# An antibody Fv against an Acinetobacter N-acetyltransferase

An arginine sits in a strand of this Acinetobacter N-acetyltransferase with a glutamate on either side in the sequence, so a binder approaching it meets both signs of charge at close quarters. The site also includes neighbouring strands and a short loop.

Target sequence: MKEKSMEVQHYENDQRGAFIIPENGERLGELTYVWQGEDKFAIDHTWVSPAARGRGVARELLDAAVAYAREKQVKIIPVCSYVATMFQREKSFADVAV

Starting Fv, heavy and light variable domains: VH: QVQLQESGPGLVAPSQSLSITCTVSGFSLTSYTVNWVRQPPGKGLEWLGMINAKGNTYYNSALKSRLSISKDNSKSQVFLKMNSLHTDDTARYYCARFNTVAIDYWGQGTTVTVSS VL: DIVLTQSPASLSASVGETVTITCRASGNIHINLAWYQQKQGKSPQLLVYYSFMLADGVPSRFSGSGSGTQYSLKINSLQPDDFGSYYCQHTNYPSTFGGGTKLEIK

Backbone model:
């Protein structure tokens, strides 16, 4: 069981979405995706504020997106380089990796 | 209810300094970023700068040498100072709340006229 | 700083028409873009954030789209209350606004 360490906000319409982590009235990081049909979405952008480097922000965003994909029973296309690297590095993502 | 209200001098002479106070209510300056935006008569919006919850600031690069933004969290006030005024600085000045994705609340603005 | 180029600068249209306003960014802004409506003599009001999300209370005949450097605001079934000026904004810092589009009813 893992304790939630950061609040993640989720925005989406029927074509695309974003996860963000707010702090101090600004975005500390963001991850964006585009739905590709009903069974998968492509993560095309992951960004972390320079002030937040080394705080695990990109991982928190990825974990939120993966939890969402598992809940929806869909797959993730890892278009952005961070997500592609993490999916190659960690077998624990195999159930959601395209 | 979220509100922002600007208070400024109305008329200022060229070469003098402009000071505007933004008083906020319905939210904490320790949780939100405030932006300053101006609009010359009949023209578009120009972003001036911002101050975030921690007090860090960013400024419009073209105006940076003349601008200073500060705040007093306990008074719920944000301050804009602009030095070395020109007649081109005549505009309506707004303060506005940023909610991490966009400006969601604007003040009604205050008109500043720079004239000899 | 990112430069936003809005087009057209002005536009006349009839009630019931569909109009599209564009905003081109000088570099990739990754859907960090908002749209505002400003009626004569009033403060701006948020219409769209994050390129595609409608703000609360905005009618569904408004829609935003785009990514990368190209963004659009579409207004279907134009109503008399829609005339005014429209601005795009790059919402990361340093922030910038587009030059605006004045929408006039024929």
């Amino acid at each position: 069981m893992k304790e939630k360490s950061m609040e993640v906000q989720h925005y989406e319409n029927d074509q695309r979405g974003a996860f963000i982590i707010p702090e101090n009235g600004e975005r500390l990081g963001e991850l964006t995706y585009v739905w590709q049909g009903e069974d998968k979405f492509a993560i095309d952008h992951t960004w972390v504020s320079p002030a937040a480097r080394g705080r695990g922000v990109a991982r928190e965003l990825l974990d939120a997106a993966v939890a969402y994909a598992r809940e929806k029973q869909v797959k993730i296309i890892p278009v952005c380089s961070y997500v592609a690297t993490m999916f190659q590095r960690e077998k624990s993502f195999a159930d959601v990796a395209v | 209810q979220v509100q922002l209200q600007e208070s400024g001098p109305g008329l200022v002479a060229p070469s003098q300094s402009l000071s505007i106070t933004c008083t906020v209510s319905g939210f904490s300056l320790t949780s939100y970023t405030v932006n300053w935006v101006r609009q010359p008569p009949g023209k578009g919006l120009e972003w001036l700068g911002m101050i975030n919850a921690k007090g860090n600031t960013y400024y419009n690069s073209a105006l940076k040498s003349r601008l200073s933004i500060s705040k007093d969290n306990s008074k719920s006030q944000v301050f804009l100072k602009m030095n070395s005024l020109h007649t081109d600085d005549t505009a309506r000045y707004y303060c506005a709340r940023f909610n991490t994705v966009a400006i969601d609340y604007w003040g009604q603005g205050t008109t500043v006229t720079v004239s000899s | 700083d990112i430069v936003l180029t809005q087009s057209p600068a002005s536009l006349s249209a009839s009630v019931g028409e569909t109009v599209t306003i564009t905003c081109r960014a000088s570099g990739n802004i990754h859907i960090n873009l908002a749209w505002y409506q400003q009626k004569q003599g009033k403060s701006p009001q948020l219409l769209v954030y994050y390129s595609f999300m409608l703000a609360d209370g905005v009618p569904s005949r408004f829609s935003g789209s785009g990514s990368g450097t190209q963004y659009s605001l579409k207004i279907n079934s134009l109503q008399p209350d829609d005339f005014g000026s429209y601005y795009c904004q790059h919402t990361n810092y340093p922030s910038t606004f587009g030059g605006g589009t004045k929408l006039e009813i024929k």

Numbering is sequential along each chain, not by an antibody convention. Binder residues are marked heavy or light, and all others belong to the target. Every structure and change in binding described here is computed, and none is measured.

Initially, the heavy chain covers the stretch from Pro22 to that arginine, Arg27. The light chain hydrogen-bonds to Arg27, Glu30 and His45, while its CDR-L2 lies across Tyr11 to Ile20. Each mutant is compared with the reference, the best design so far.

## 1. Heavy N52S + light N32T + light N92D

This triple mutant ranks far worse than the starting design. Heavy Ser52, in CDR-H2, adds a hydrogen bond to Glu26, but light Thr32, in CDR-L1, gives up the asparagine's bonds to Arg27 and Glu30. Light Asp92, in CDR-L3, forms a salt bridge with Arg27 while bringing negative charge near Glu30. The light-chain changes look costly, though their effects cannot be separated.

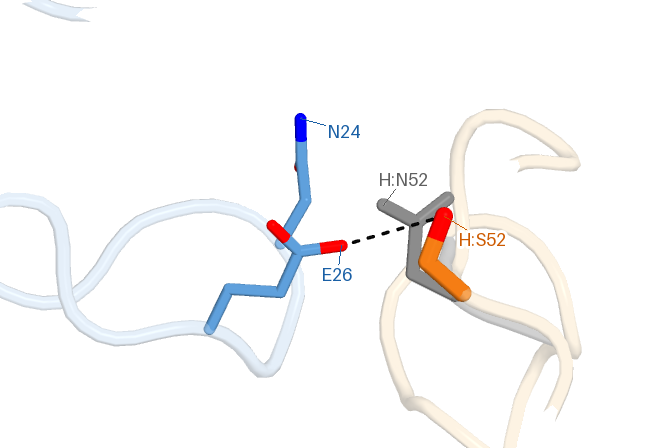
Heavy N52S near Asn24 and Glu26, with the old side chain gray, the new one orange and target residues blue. These views use one predicted model apiece and draw its polar contacts as dashes; the description keeps to bonds found in a majority of the models.

## 2. Heavy K54S + light H30G + light I31L

Predicted affinity decreases with these three substitutions. Heavy Ser54 hydrogen-bonds to Asn24 where lysine packed, and light Leu31 reaches Arg16 as well as Thr32. Light Gly30, however, has no side chain to replace the histidine's packing and hydrogen bond with His45, which may outweigh the additions.

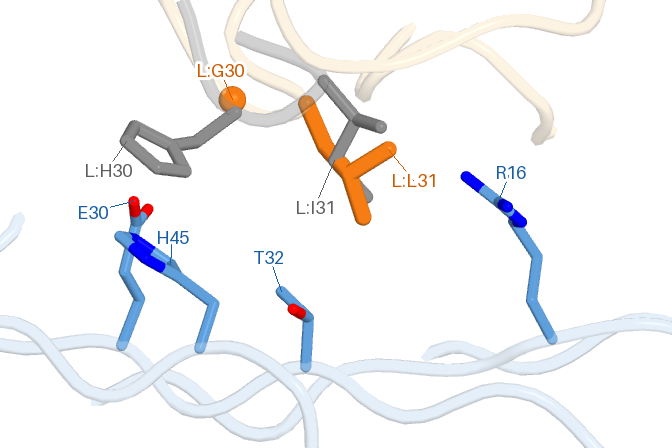
Light I31L + H30G with Arg16, Glu30, Thr32 and His45.

## 3. Heavy T33V + light H30G + light Y93P

The combination is inferior by the score. Heavy Val33 rests against Gly25 but lacks the hydroxyl that bonded to its backbone. Light Pro93 drops the tyrosine's contact with Glu26, and light Gly30 again abandons His45. Each removes an interaction, so none can be singled out.

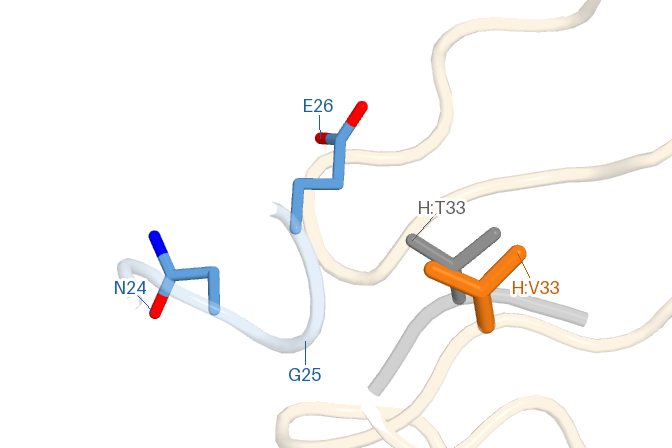
Heavy T33V beside Asn24, Gly25 and Glu26.

## 4. Light M53E

Light M53E alone causes a large decrease in predicted affinity. The CDR-L2 methionine packs against Tyr11 and Glu12; glutamate keeps the Tyr11 contact and bonds to the Glu12 backbone. Holding a carboxylate against an aromatic ring, beside an acidic residue, probably costs more than that bond returns.

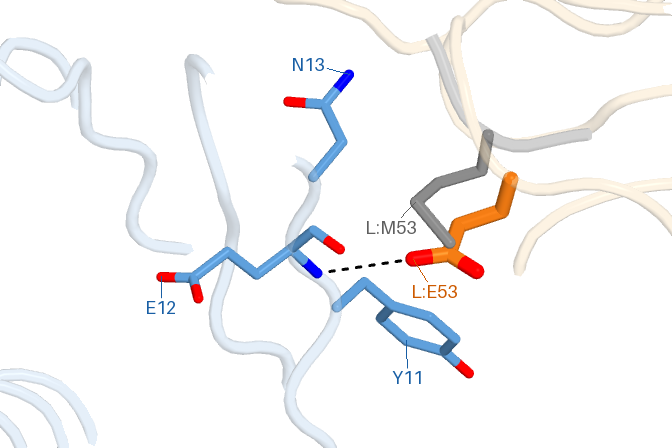
Light M53E with Tyr11, Glu12 and Asn13.

## 5. Light N32D

With light N32D, the design ranks worse. The asparagine's amide can both accept from Arg27 and donate to Glu30. Aspartate makes a salt bridge with the arginine but probably repels the glutamate, and light Asn92 loses its own bond to Arg27.

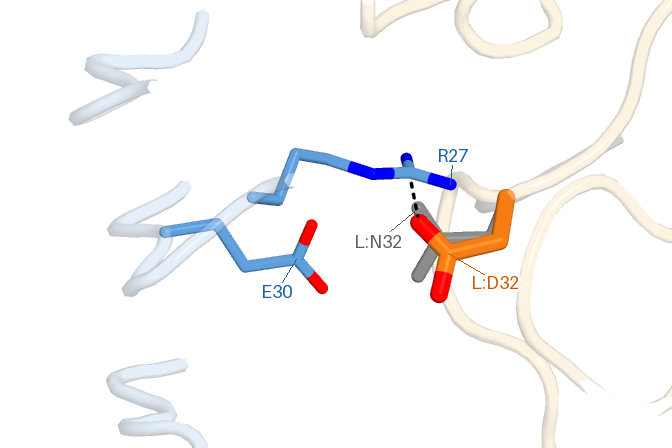
Light N32D with Arg27 and Glu30.

## 6. Light N92H

Light N92H leaves the ranking essentially unchanged. Histidine exchanges the hydrogen bond to Arg27 for one to Glu30 and touches Trp47, apparently an even trade. Heavy Asn52 also gains a bond to Glu26 and heavy Ala53 loses one to Asn24, but these shifts recur in unrelated mutants and say little about this one.

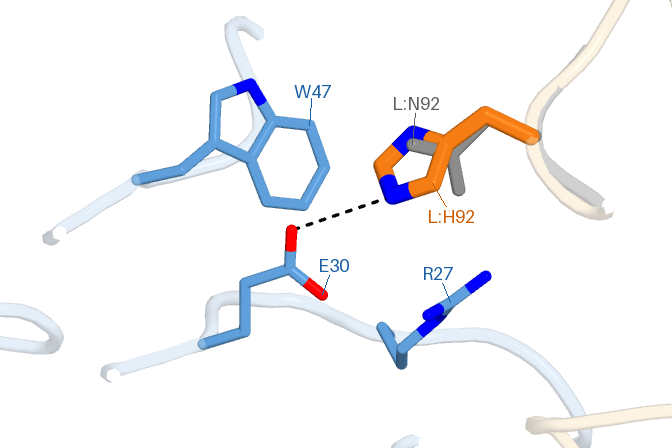
Light N92H with Arg27, Glu30 and Trp47.

## 7. Heavy S31A

Predicted affinity holds steady with heavy S31A. This CDR-H1 serine only grazes Asn24 and Gly25, and alanine grazes Gly25, so the hydroxyl seems to contribute little.

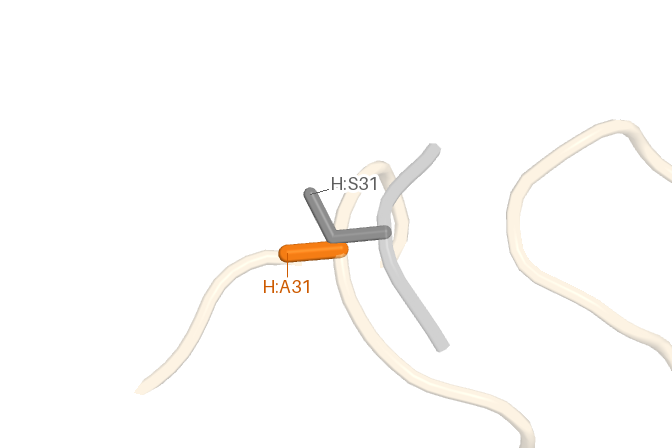
Heavy S31A, with no target residue near enough to be drawn.

## 8. Heavy S31N + T100H + V101L

This heavy-chain mutant is superior by the score and becomes the reference. In CDR-H3, heavy His100 keeps the threonine's contacts from Pro22 to Arg27, adds packing on Arg27 and hydrogen-bonds to Gln9. Heavy Leu101 stays against Tyr11, as valine did. The backbones of heavy Asn31 and heavy His100 now bond to Gly25, while heavy Thr33 releases it and CDR-H2 lets go of Asn24. The histidine's added reach is an attractive explanation, but the gain belongs to the set.

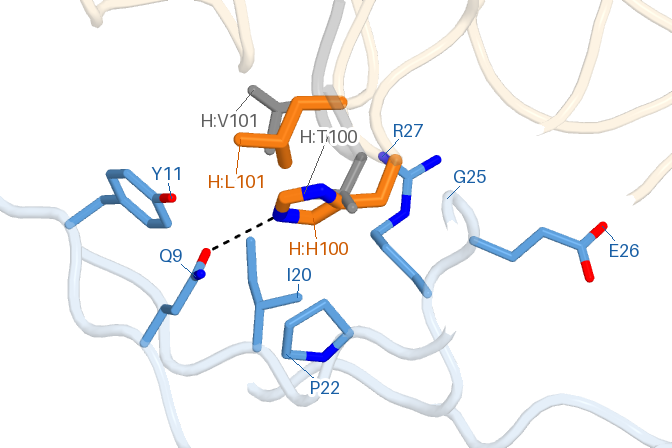
Heavy T100H + V101L with Gln9, Tyr11, Ile20, Pro22 and Gly25 to Arg27.

## 9. Light N92T

The light N92T mutant ranks level with the new reference. Threonine loses the hydrogen bond to Arg27 and hardly reaches that residue, while heavy Leu101 picks up contact with it. As the histidine at this position also suggests, the bond appears dispensable.

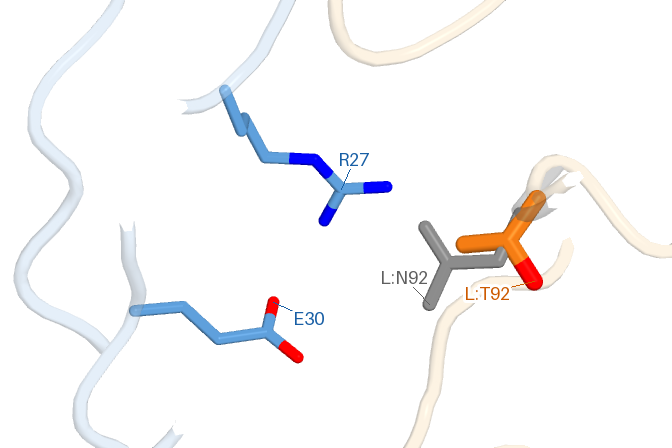
Light N92T near Arg27 and Glu30.

## 10. Heavy Y32K

Heavy Y32K makes no appreciable difference to the score. Tyrosine and lysine both just brush Asn24 and Gly25, so even a change of shape and charge seems to go unnoticed at this edge of CDR-H1.

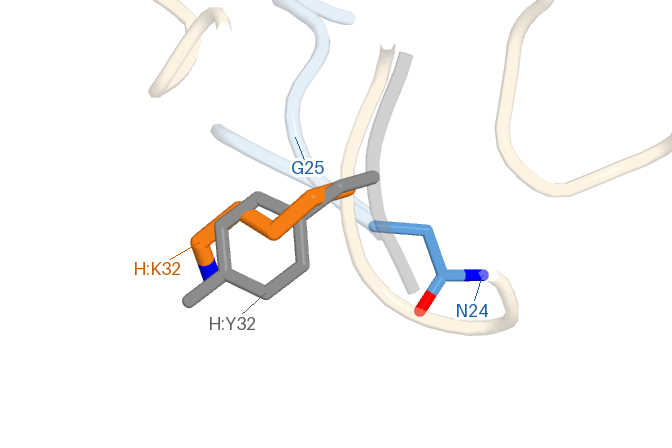
Heavy Y32K near Asn24 and Gly25.

## 11. Heavy L101P

Predicted affinity falls sharply with heavy L101P. Leucine packs against Tyr11, but the mutant cannot be placed reliably on the target, so there are no new contacts to compare. Proline restricts the backbone and removes its amide hydrogen, which could distort CDR-H3 right beside heavy His100.

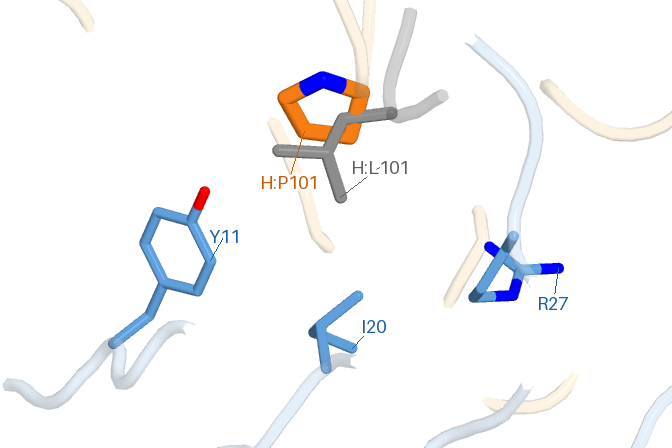
Heavy L101P with Tyr11, Ile20 and Arg27.

## 12. Light Y50K

Light Y50K ranks better and is carried forward. The CDR-L2 tyrosine packs on Ala18 and Ile20 and hydrogen-bonds to Glu30. Lysine gives up Ala18, but its aliphatic stem still lies on Ile20 and its amino group forms a salt bridge with Glu30. The backbone of light Thr91 also gains a bond to Arg27. Pairing with the glutamate apparently outweighs having the positive Arg27 nearby.

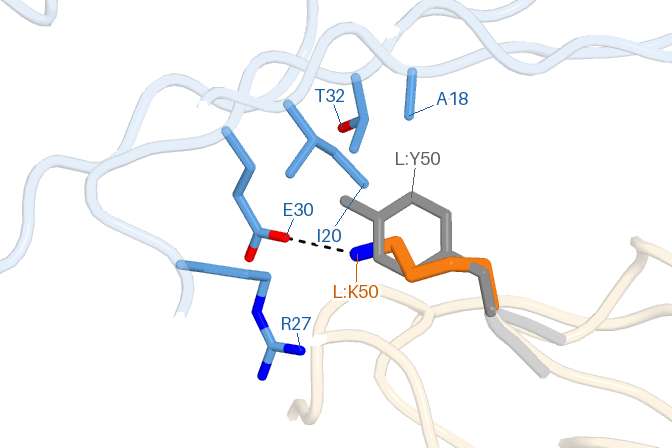
Light Y50K with Ala18, Ile20, Arg27, Glu30 and Thr32.

## 13. Light I31V + Y49H + F52W

Together these substitutions are inferior by the score. The shorter light Val31 largely withdraws from Thr32, and light His49, a framework residue, loses the tyrosine's packing on Tyr11. Light Trp52 covers the same residues as phenylalanine, Tyr11 to Asn13, Arg16 and Gly17. Lost packing is a plausible cause, and a new bond from the light Gly66 backbone to Arg16 does not rescue the mutant.

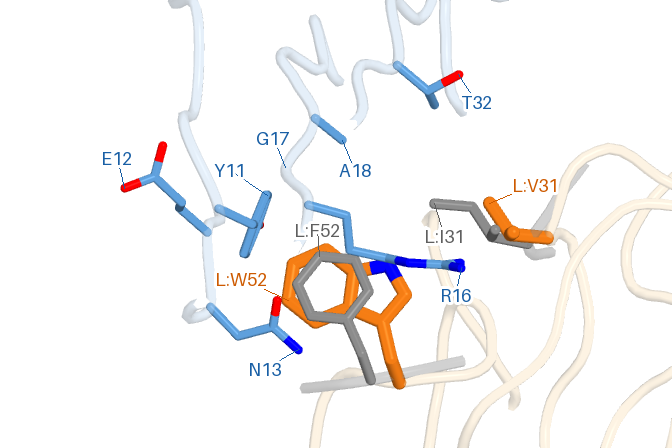
Light F52W + I31V with Tyr11 to Asn13, Arg16 to Ala18 and Thr32.

## 14. Heavy M50I + heavy L101F + light Y49V

The design ranks much worse with this set. Heavy Ile50 loses an already marginal contact with Glu26, and light Val49 leaves Tyr11. Heavy Phe101 spreads from Tyr11 to Ile20 and Arg27, yet heavy His100 loses Gln9 and heavy Asn52 loses Glu26, which other heavy-chain residues take up. The ring may be pushing the loops out of place, although it is not tested alone.

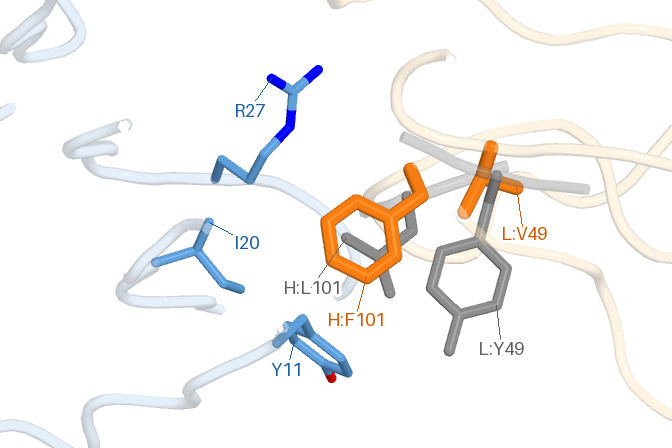
Heavy L101F + light Y49V with Tyr11, Ile20 and Arg27.

## 15. Heavy L101V + light K50R + light F52K

A steep decrease in predicted affinity follows these substitutions, and no dependable binding pose emerges. They alter the packing on Tyr11, the partner of Glu30 and the aromatic cover over Tyr11 to Gly17 all at once. Valine at heavy 101 is compatible with the starting pose, so suspicion falls more on the light chain, where Lys52 would put positive charge near Arg16 of the target. Contacts cannot confirm this.

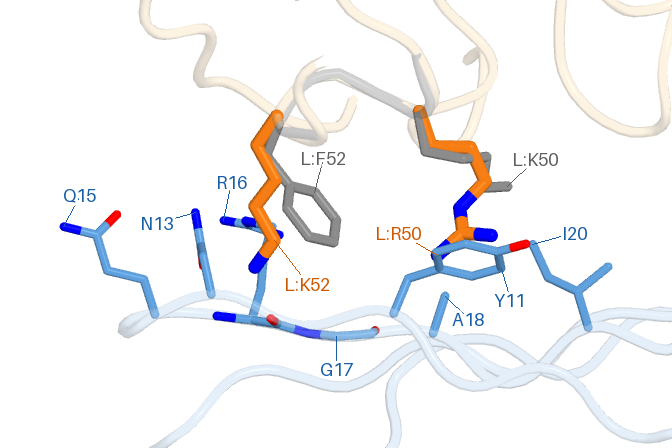
Light K50R + F52K, laid onto the reference pose, with Tyr11, Asn13, Gln15 to Ala18 and Ile20.

## 16. Light I31L

On its own, light I31L increases predicted affinity, giving a new reference. Isoleucine packs on Thr32; leucine, branching farther from the backbone, keeps that contact and reaches Arg16. The same substitution appears in mutant 2, which suggests that light H30G or heavy K54S masks its benefit there, though the backgrounds differ.

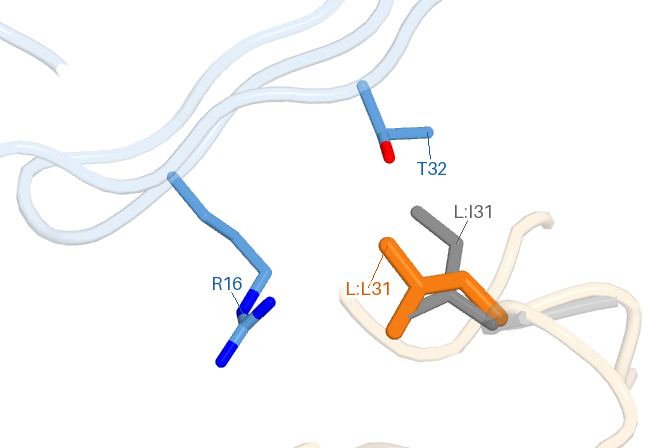
Light I31L with Arg16 and Thr32.

## 17. Light N32H

The light N32H mutant ranks worse than the reference. Histidine keeps the asparagine's hydrogen bond to Glu30 and adds packing on Arg27 and Glu30, but the backbone bond from light Thr91 to Arg27 disappears. The ring may crowd this polar cluster, which seems sensitive to size as well as charge.

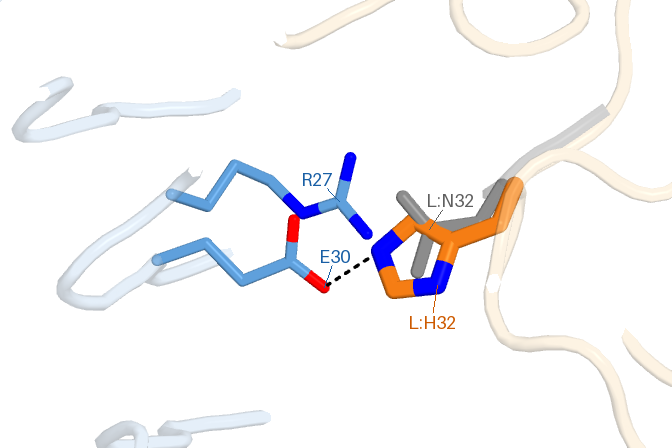
Light N32H with Arg27 and Glu30.

## What the target wants

The best design is mutant 16, carrying heavy S31N + T100H + V101L and light I31L + Y50K. It ranks far better than the start, and its modelled interface is confident.

Final sequence: VH: QVQLQESGPGLVAPSQSLSITCTVSGFSLTNYTVNWVRQPPGKGLEWLGMINAKGNTYYNSALKSRLSISKDNSKSQVFLKMNSLHTDDTARYYCARFNHLAIDYWGQGTTVTVSS VL: DIVLTQSPASLSASVGETVTITCRASGNIHLNLAWYQQKQGKSPQLLVYKSFMLADGVPSRFSGSGSGTQYSLKINSLQPDDFGSYYCQHTNYPSTFGGGTKLEIK

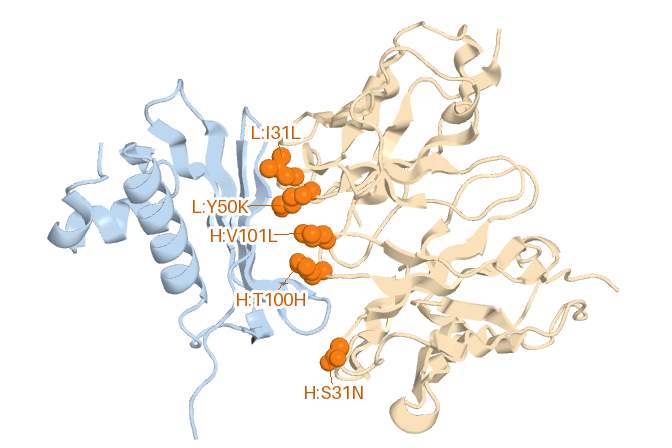
The whole final complex, with the target pale blue, the binder pale orange and side chains that differ from the start as orange spheres.

Around Arg27 and Glu30, the predictions favor lysine at light 50, pairing with the glutamate while packing on Ile20, and a small neutral amide at light 32. They disfavor aspartate or histidine at light 32, so a salt bridge or extra packing does not by itself make an improvement.

Along the strands, they favor uncharged packing groups: leucine at light 31 against Arg16 and Thr32, and methionine rather than glutamate at light 53. Light Tyr49 on Tyr11, light Phe52 over Tyr11 to Gly17 and light His30 on His45 also look worth keeping, although they are only replaced in combinations.

In the heavy chain, the favored set has His100 spanning Gln9 and the Pro22 to Arg27 stretch, the Asn31 backbone bonded to Gly25, and an aliphatic Leu101 on Tyr11, with Asn52 holding Glu26. Proline at heavy 101 is best avoided, and phenylalanine there is suspect. Heavy 32 and light 92 look more permissive, the latter for neutral polar side chains.